A helical surface that mixes acidic and basic side chains with small hydrophobic patches poses a chemical problem: a binder must cover the nonpolar groups without stranding charges away from water. Here the surface belonged to Homeodomain-only protein from Teleostei, and the binder was an antibody Fv. No experiments were involved; all structures and binding effects were computational predictions.

Target sequence: MSANGNAALGVRLTEDQVKVLEENFTKVSKHPDETTLMLIAAECGLSEEQTAVWFRMRNAQWRKAEGLPAELGSVKD

Starting Fv: VH: EVQLVQSGPELKKPGASVKVSCKASGYTFTKYLLNWVRQAPGQGLEWMGWILPKNGKLTYADDFKGRFVFSLDTSVSTAYLQISSLKAEDTAVYYCERGRLRSNWGQGTLVTVSS VL: DIQVTQSPSSLSASVGDRVTITCITSTDENVLVNWYQQKPGKVPKLLISGTSNLKPGVPSRFSGSGSGTDFTLTISSLQPEDVATYYCLQIRGILFTFGQGTKVEIK

Co-folded model of the target and the binder:
């Protein structure tokens, strides 16, 4: 997922931004609530919309790797 | 160069109020989280809460709900911490800090509360 | 009341020693830990974010690890310039909590 989200996001992500996003995805929540999303966005210097798109795409990738439905939605949190 | 420049030291009596300022430069003020952190003399760091300059959304740590108010003036890229009904135990250095990813700290503002 | 406990509260070690500081978080789920260094008379400095991510410009002798409630900061070979107080910060969603700090001295 390093730079492959750039087209959908409209920006190029740095390594540090990707690390923050991945840490939150893998260790905190795959479906952050609105306030958590705002916090993650502010840490990365991204818009909330860009951050939400990143999580949507990362979830689809994770579901594909786990053999789960690719559609966005909570499987568990 | 990212800088957070805080207002100077304050000497206050119990019951008074104080307003600490934190002026940001060298980055887009509205894009990043701002934390407030307290350090009493000889003591550890205490996270007081954060504020998002983009929209004013904020959170206070439990011990700082009440007399402590965060605010902003985005037209001058400045955050404020106001403390009302000052107590001797409020004597501390107060820091503003930009986000955890880059972690830029203001120089701190000493607030001394004594009779 | 959320408690995040560091141990030891202080330590004294020789130059070249391996130093380990432990942070016990208040919960074992959905927690990240940051580590900060505060040298005497200075503002704090972020060393490690997200449990293990060494920040640019921080010497490689610093490392972080951990899971569950147990997190560690390690200085593989203590140097004179590492005299400081070290703080862990528990990050649980939107709520942050500092440990009480660990003072490191050279004996």
């Amino acid at each position: 997922m390093s730079a492959n989200g750039n087209a959908a996001l409209g920006v190029r992500l740095t390594e540090d931004q990707v690390k923050v996003l991945e840490e939150n995805f893998t260790k905190v929540s795959k479906h952050p609530d609105e306030t958590t999303l705002m916090l993650i966005a502010a840490e990365c210097g991204l818009s909330e919309e860009q951050t939400a798109v990143w999580f949507r795409m990362r979830n689809a990738q994770w579901r594909k790797a786990e053999g789960l439905p690719a559609e966005l939605g909570s499987v568990k949190d | 160069e990212v800088q957070l420049v805080q207002s100077g030291p304050e000497l206050k009596k119990p019951g008074a109020s104080v307003k600490v300022s934190c002026k940001a430069s060298g980055y887009t003020f509205t894009k990043y989280l701002l934390n407030w952190v307290r350090q009493a003399p000889g003591q550890g760091l205490e996270w007081m809460g954060w504020i998002l300059p983009k929209n004013g959304k904020l959170t206070y740590a439990d011990d700082f709900k009440g007399r402590f108010v965060f605010s902003l003036d985005t037209s001058v890229s400045t955050a404020y911490l106001q403390i009302s009904s000052l107590k001797a135990e409020d004597t501390a250095v107060y820091y503003c800090e930009r986000g955890r990813l880059r972690s830029n700290w203001g120089q701190g503002t000493l607030v001394t509360v004594s009779s | 009341d959320i408690q995040v406990t560091q141990s030891p509260s202080s330590l004294s070690a020789s130059v070249g020693d391996r130093v380990t500081i432990t942070c016990i978080t208040s919960t074992d789920e959905n927690v990240l830990v940051n580590w900060y260094q505060q040298k005497p008379g200075k503002v704090p400095k972020l060393l490690i974010s997200g449990t293990s991510n060494l920040k640019p410009g921080v010497p490689s002798r610093f490392s972080g690890s951990g899971s569950g409630t147990d997190f560690t900061l390690t200085i593989s070979s203590l140097q004179p310039e590492d005299v400081a107080t070290y703080y862990c910060l528990q990050i649980r969603g939107i709520l942050f909590t500092f440990g009480q700090g660990t003072k490191v001295e050279i004996k």

HC and LC denote the binder's heavy and light chains, each numbered sequentially. Every mutant was built on the current lead, initially the starting Fv.

## Mutant 1

The predicted effect of LC N30Y+V31E was unfavorable for binding. The edits added an aromatic ring and a negative charge to CDR-L1. Neither this mutant nor the starting Fv could be placed reliably on the target, so contacts offered no explanation.

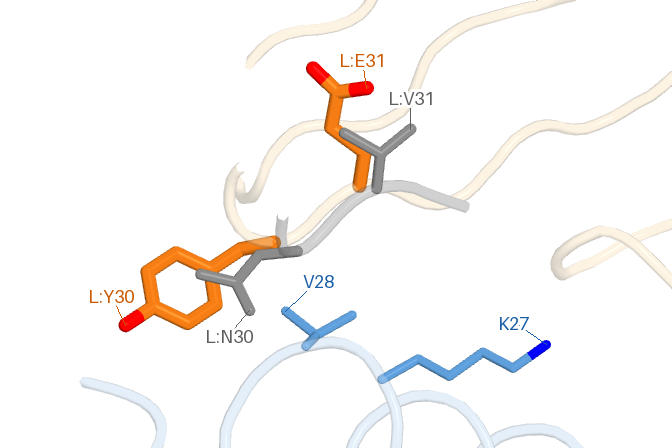
LC N30Y+V31E beside target K27 and V28, with old side chains in gray, new ones in orange and target residues in blue. Each close-up shows one of several predicted models, with close polar atoms joined by dashes; the text counts only contacts that most of the models share.

## Mutant 2

Relative to the current lead, LC N30W+L32Y was predicted to bind worse. With two bulky aromatics in CDR-L1, the binding geometry remained uncertain, and the starting Fv was retained.

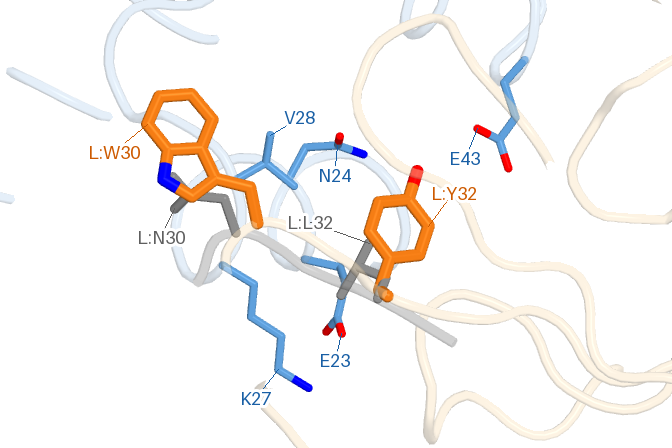
LC N30W+L32Y with target E23, N24, K27, V28 and E43.

## Mutant 3

Computed binding of HC Y32I+R100H with LC G93F was impaired. The edits removed a ring from CDR-H1, weakened a base in CDR-H3 and enlarged CDR-L3. Without a dependable complex, the cause was unclear.

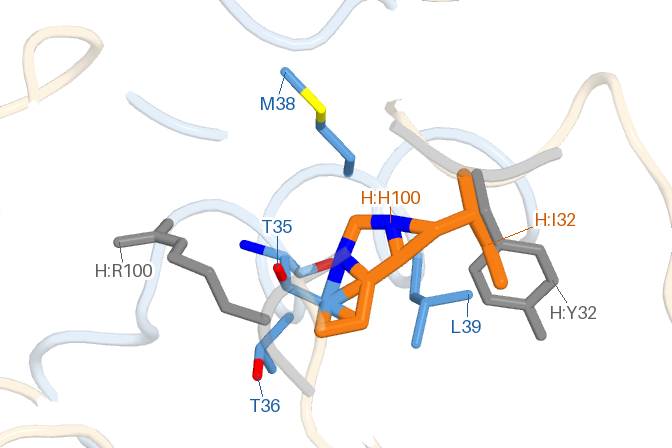
HC Y32I+R100H near target T35, T36, M38 and L39, with the old binder superposed on the new pose.

## Mutant 4

With HC L52I and LC N53S+K55E in place, the binder was predicted to far outperform the current lead, and replaced it. A defined complex emerged. HC I52 in CDR-H2 rested against target M38 and A42, a nonpolar patch suited to an aliphatic side chain. In CDR-L2, LC S53 hydrogen-bonded to target E23, while LC E55 made no persistent contact. Both the packing and the hydrogen bond may have helped, but their contributions were not separated.

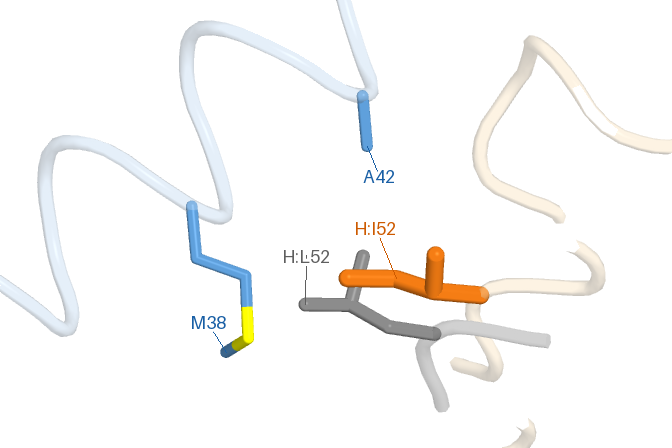
HC L52I with target M38 and A42.

## Mutant 5

Upon HC L101I and LC I94T, the complex was expected to form more readily, and both edits were kept. HC residue 101 in CDR-H3 still lay against target D16, Q17, V20 and C44, and LC residue 94 in CDR-L3 against target T35 and L39. These unchanged partners did not explain the gain, although altered branching or a smaller, more polar side chain may have fitted better.

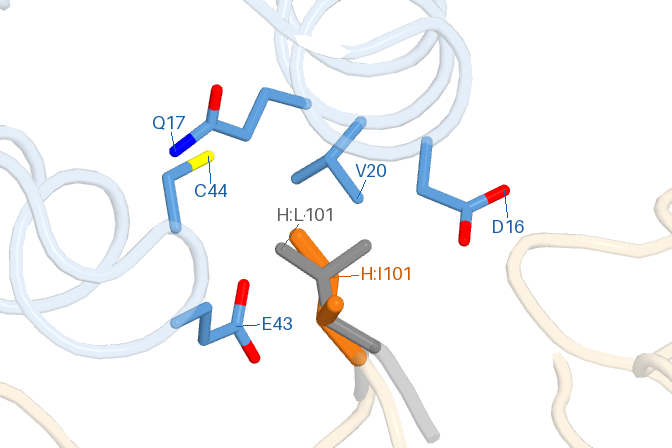
HC L101I with target D16, Q17, V20, E43 and C44.

## Mutant 6

Against the current lead, LC L32P+T94V+F96W gave much weaker predicted binding. In CDR-L1, LC P32 kept the leucine's contact with target K27 but lost V28. In CDR-L3, LC V94 only grazed target T35 and L39, and LC W96 gave up target L39 for a glancing contact with E43.

LC N30 also left target V28, and LC S53 lost its hydrogen bond. These losses apparently outweighed a new salt bridge between HC R100 and target E43.

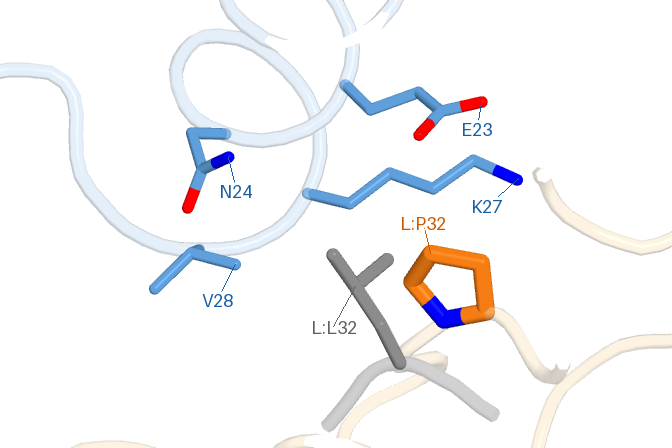
LC L32P with target E23, N24, K27 and V28.

## Mutant 7

The computed effect of HC K31D+L33G with LC T94V was strongly unfavorable. In CDR-H1, HC G33 preserved a backbone hydrogen bond to target A42 but lost the leucine's packing against target L39 and A42. HC residue 31 exchanged firm contact with target G45 for marginal contacts around it, while LC V94 kept the threonine's partners. Uncovering the hydrophobic patch was a plausible cause, though not an isolated one.

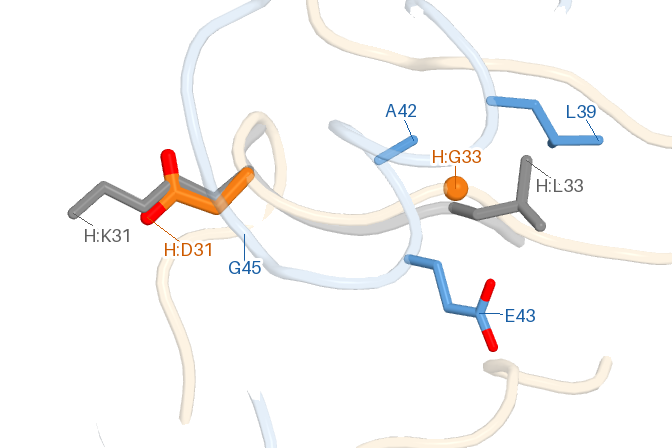
HC K31D+L33G with target L39, A42, E43 and G45.

## Mutant 8

Relative to the current lead, LC S52D+I91K was predicted to bind better, and it was carried forward. In CDR-L2, LC S52 had only brushed target K27, whereas aspartate formed a salt bridge with it. In CDR-L3, LC I91 had lacked a stable partner, whereas lysine paired with target E43. Charge complementarity at either or both positions probably accounted for the gain.

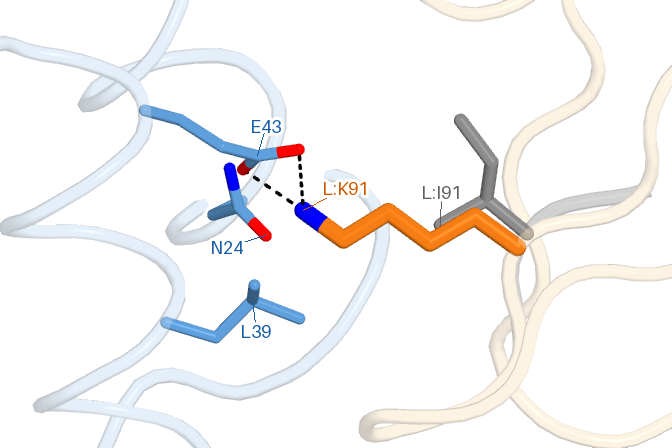
LC I91K with target N24, L39 and E43.

## Mutant 9

Modelled binding of HC K31D+L34I was essentially unchanged, and the current lead stood. In CDR-H1, HC residue 31 skimmed target A41, A42 and G45 with either charge, and residue 34 had no lasting contact. HC Y32 and L33 gained packing against target E43 without evident benefit.

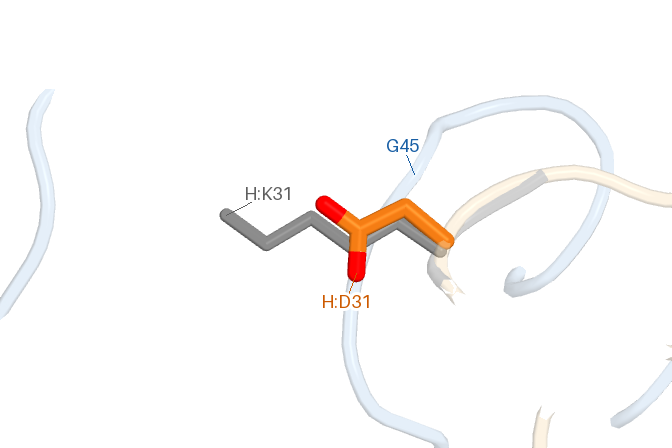
HC K31D with target G45.

## Mutant 10

With HC L58Q and LC V33I in place, the binder roughly matched the current lead in predicted binding. Neither position, in CDR-H2 and CDR-L1 respectively, engaged the target consistently before or after. The edits were not kept.

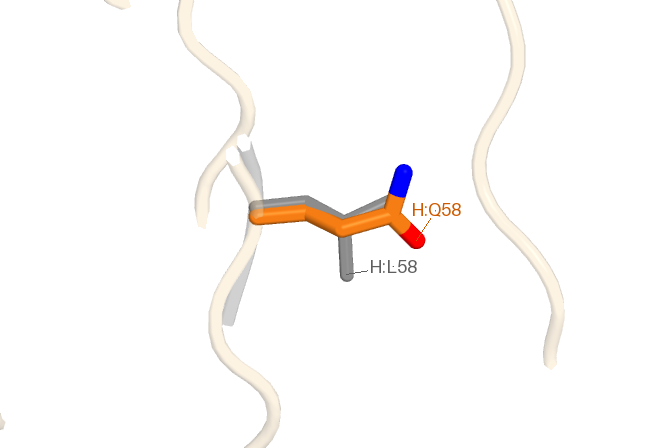
HC L58Q, with no target residue near enough to be drawn.

## Mutant 11

Upon HC Y32S and LC L32A+G93P, the complex was predicted to form far less readily. HC Y32 had covered target C44 and G45, LC L32 had lain against target E23, K27 and V28, and LC G93 had grazed target T36 and L39. The mutant could no longer be positioned reliably. Shortening two packing residues may have removed support, and proline may have distorted CDR-L3.

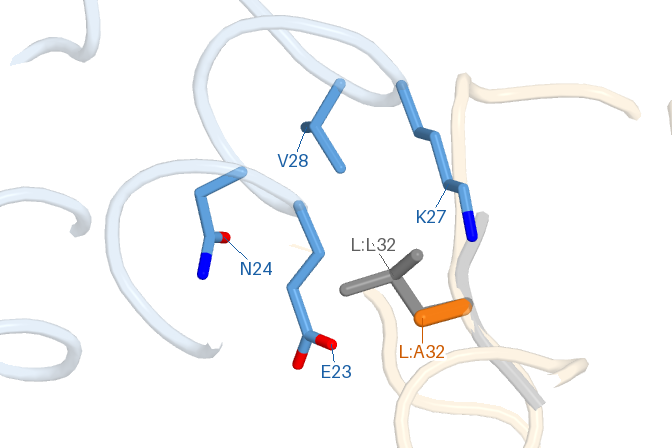
LC L32A superposed on the earlier design's pose, with target E23, N24, K27 and V28.

## Mutant 12

Against the current lead, HC L33A+L34I with LC N30G+E55K gave weaker computed binding. Like glycine earlier, HC A33 retained the backbone hydrogen bond but lost the packing against target L39 and A42. LC G30 loosened the contact with target V28, while HC I34 and LC K55 had no steady partners.

HC R100 also lost its packing with target V20 and its salt bridge to E23, although LC T94 gained target T36. The two truncations seemed the likeliest causes.

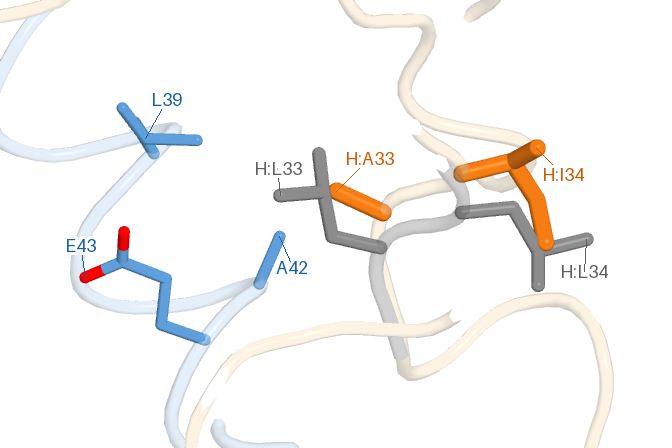
HC L33A+L34I with target L39, A42 and E43.

## Mutant 13

The predicted effect of HC L33I+W50F+I52K with LC F96Y was strongly unfavorable. Together, the original residues had covered target M38, L39 and A42; the mutant had no trustworthy binding geometry. A lysine charge or tyrosine hydroxyl could be costly to bury on this nonpolar patch, but no single edit could be blamed.

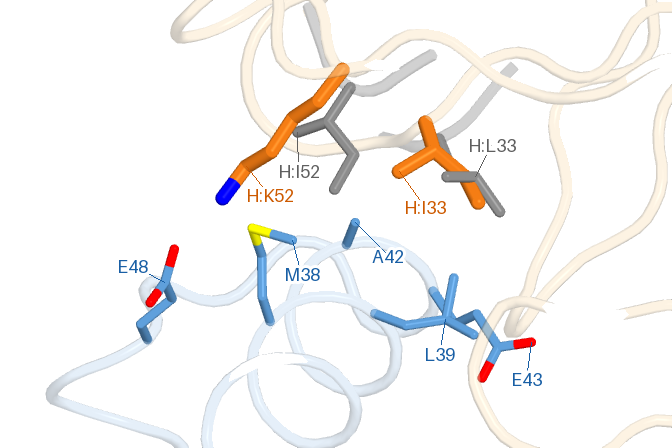
HC L33I+I52K superposed on the earlier design's pose, with target M38, L39, A42, E43 and E48.

## Mutant 14

Relative to the current lead, HC I52L with LC S49N was expected to bind far worse. The restored HC L52 reached target M38 but no longer A42. LC framework residue 49 remained marginal, brushing target V20 as well as E23, and HC R100 gained a salt bridge to target E43. Together with mutant 4, this suggested that isoleucine's branching suited HC position 52, although an effect of LC N49 was not excluded.

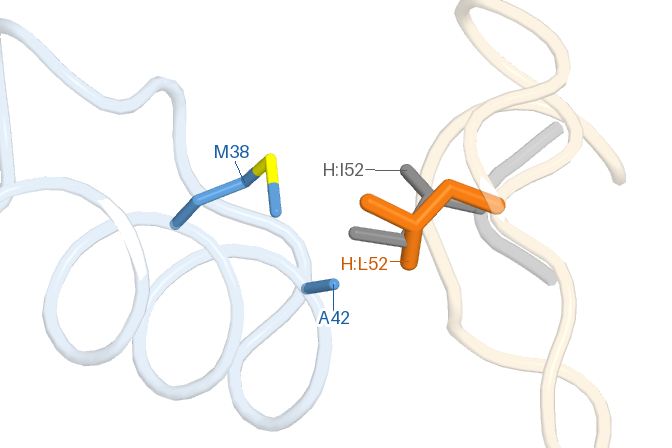
HC I52L with target M38 and A42.

## Mutant 15

Predicted binding of HC K31D+L33Y+L34I+G99P was improved, and this mutant became the current lead. HC Y33 preserved the leucine's packing and backbone hydrogen bond while extending to target E43. In CDR-H3, HC P99 also met target E43, where glycine had made no stable contact. HC D31 stayed peripheral and HC I34 unengaged. Nearby, HC Y32, W50 and I52 gained target E43, T35 and L39, respectively.

Because HC K31D+L34I alone had been neutral, the gain probably arose from the tyrosine, the proline or both.

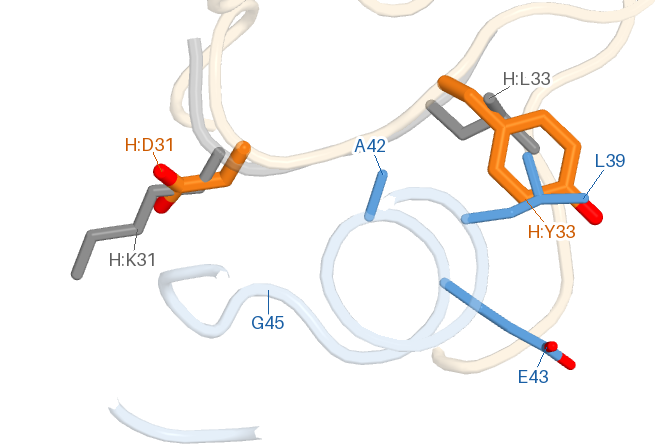
HC K31D+L33Y with target L39, A42, E43 and G45.

## Mutant 16

With HC Y32F+W50I in place, the binder was predicted to underperform the current lead. HC F32 maintained the tyrosine's contacts with target E43, C44 and G45. In CDR-H2, however, HC W50 had spanned target T35 and L39, whereas isoleucine scarcely reached L39. HC I52 also lost target L39, and LC T94 lost target T36. Removal of the broad indole ring was the more likely cause.

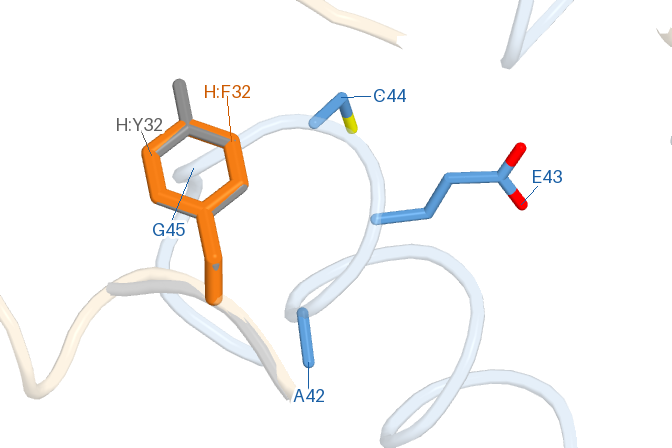
HC Y32F with target A42, E43, C44 and G45.

## Resulting design and target preferences

Mutant 15 was the best design overall, with a confidently modelled interface and far better predicted binding than the start. It carried HC K31D+L33Y+L34I+L52I+G99P+L101I and LC S52D+N53S+K55E+I91K+I94T.

Final Fv: VH: EVQLVQSGPELKKPGASVKVSCKASGYTFTDYYINWVRQAPGQGLEWMGWIIPKNGKLTYADDFKGRFVFSLDTSVSTAYLQISSLKAEDTAVYYCERPRIRSNWGQGTLVTVSS VL: DIQVTQSPSSLSASVGDRVTITCITSTDENVLVNWYQQKPGKVPKLLISGTDSLEPGVPSRFSGSGSGTDFTLTISSLQPEDVATYYCLQKRGTLFTFGQGTKVEIK

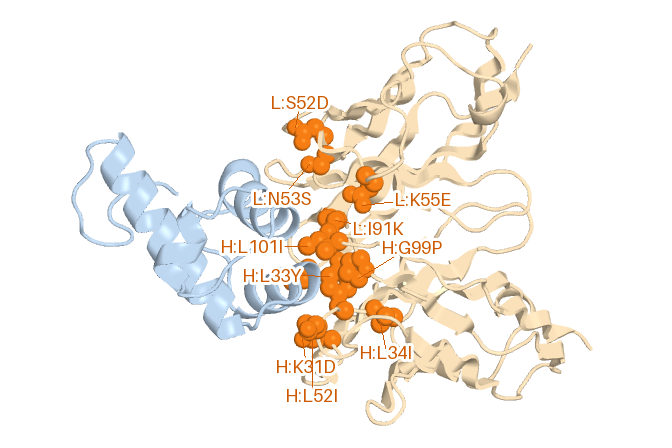
The final complex, with the target in pale blue, the binder in pale orange and side chains differing from the start as orange spheres.

The predictions favored substantial hydrophobic or aromatic side chains over target M38, L39 and A42, supplied by HC Y33, W50 and I52 and LC F96, with the smaller LC T94 alongside. Packing continued through HC Y32 and P99 around target E43, HC I101 near target V20 and C44, and LC N30 and L32 at target V28. Target charges were best met by complementary groups: LC D52 for K27, LC K91 for E43, HC R100 for E23 and E43, and LC S53 as a hydrogen-bond partner for E23.

The predictions disfavored mutants that truncated HC residues 33 or 50, replaced LC L32 or N30, or put leucine or lysine at HC position 52, although each of these edits was tested only in combination with others.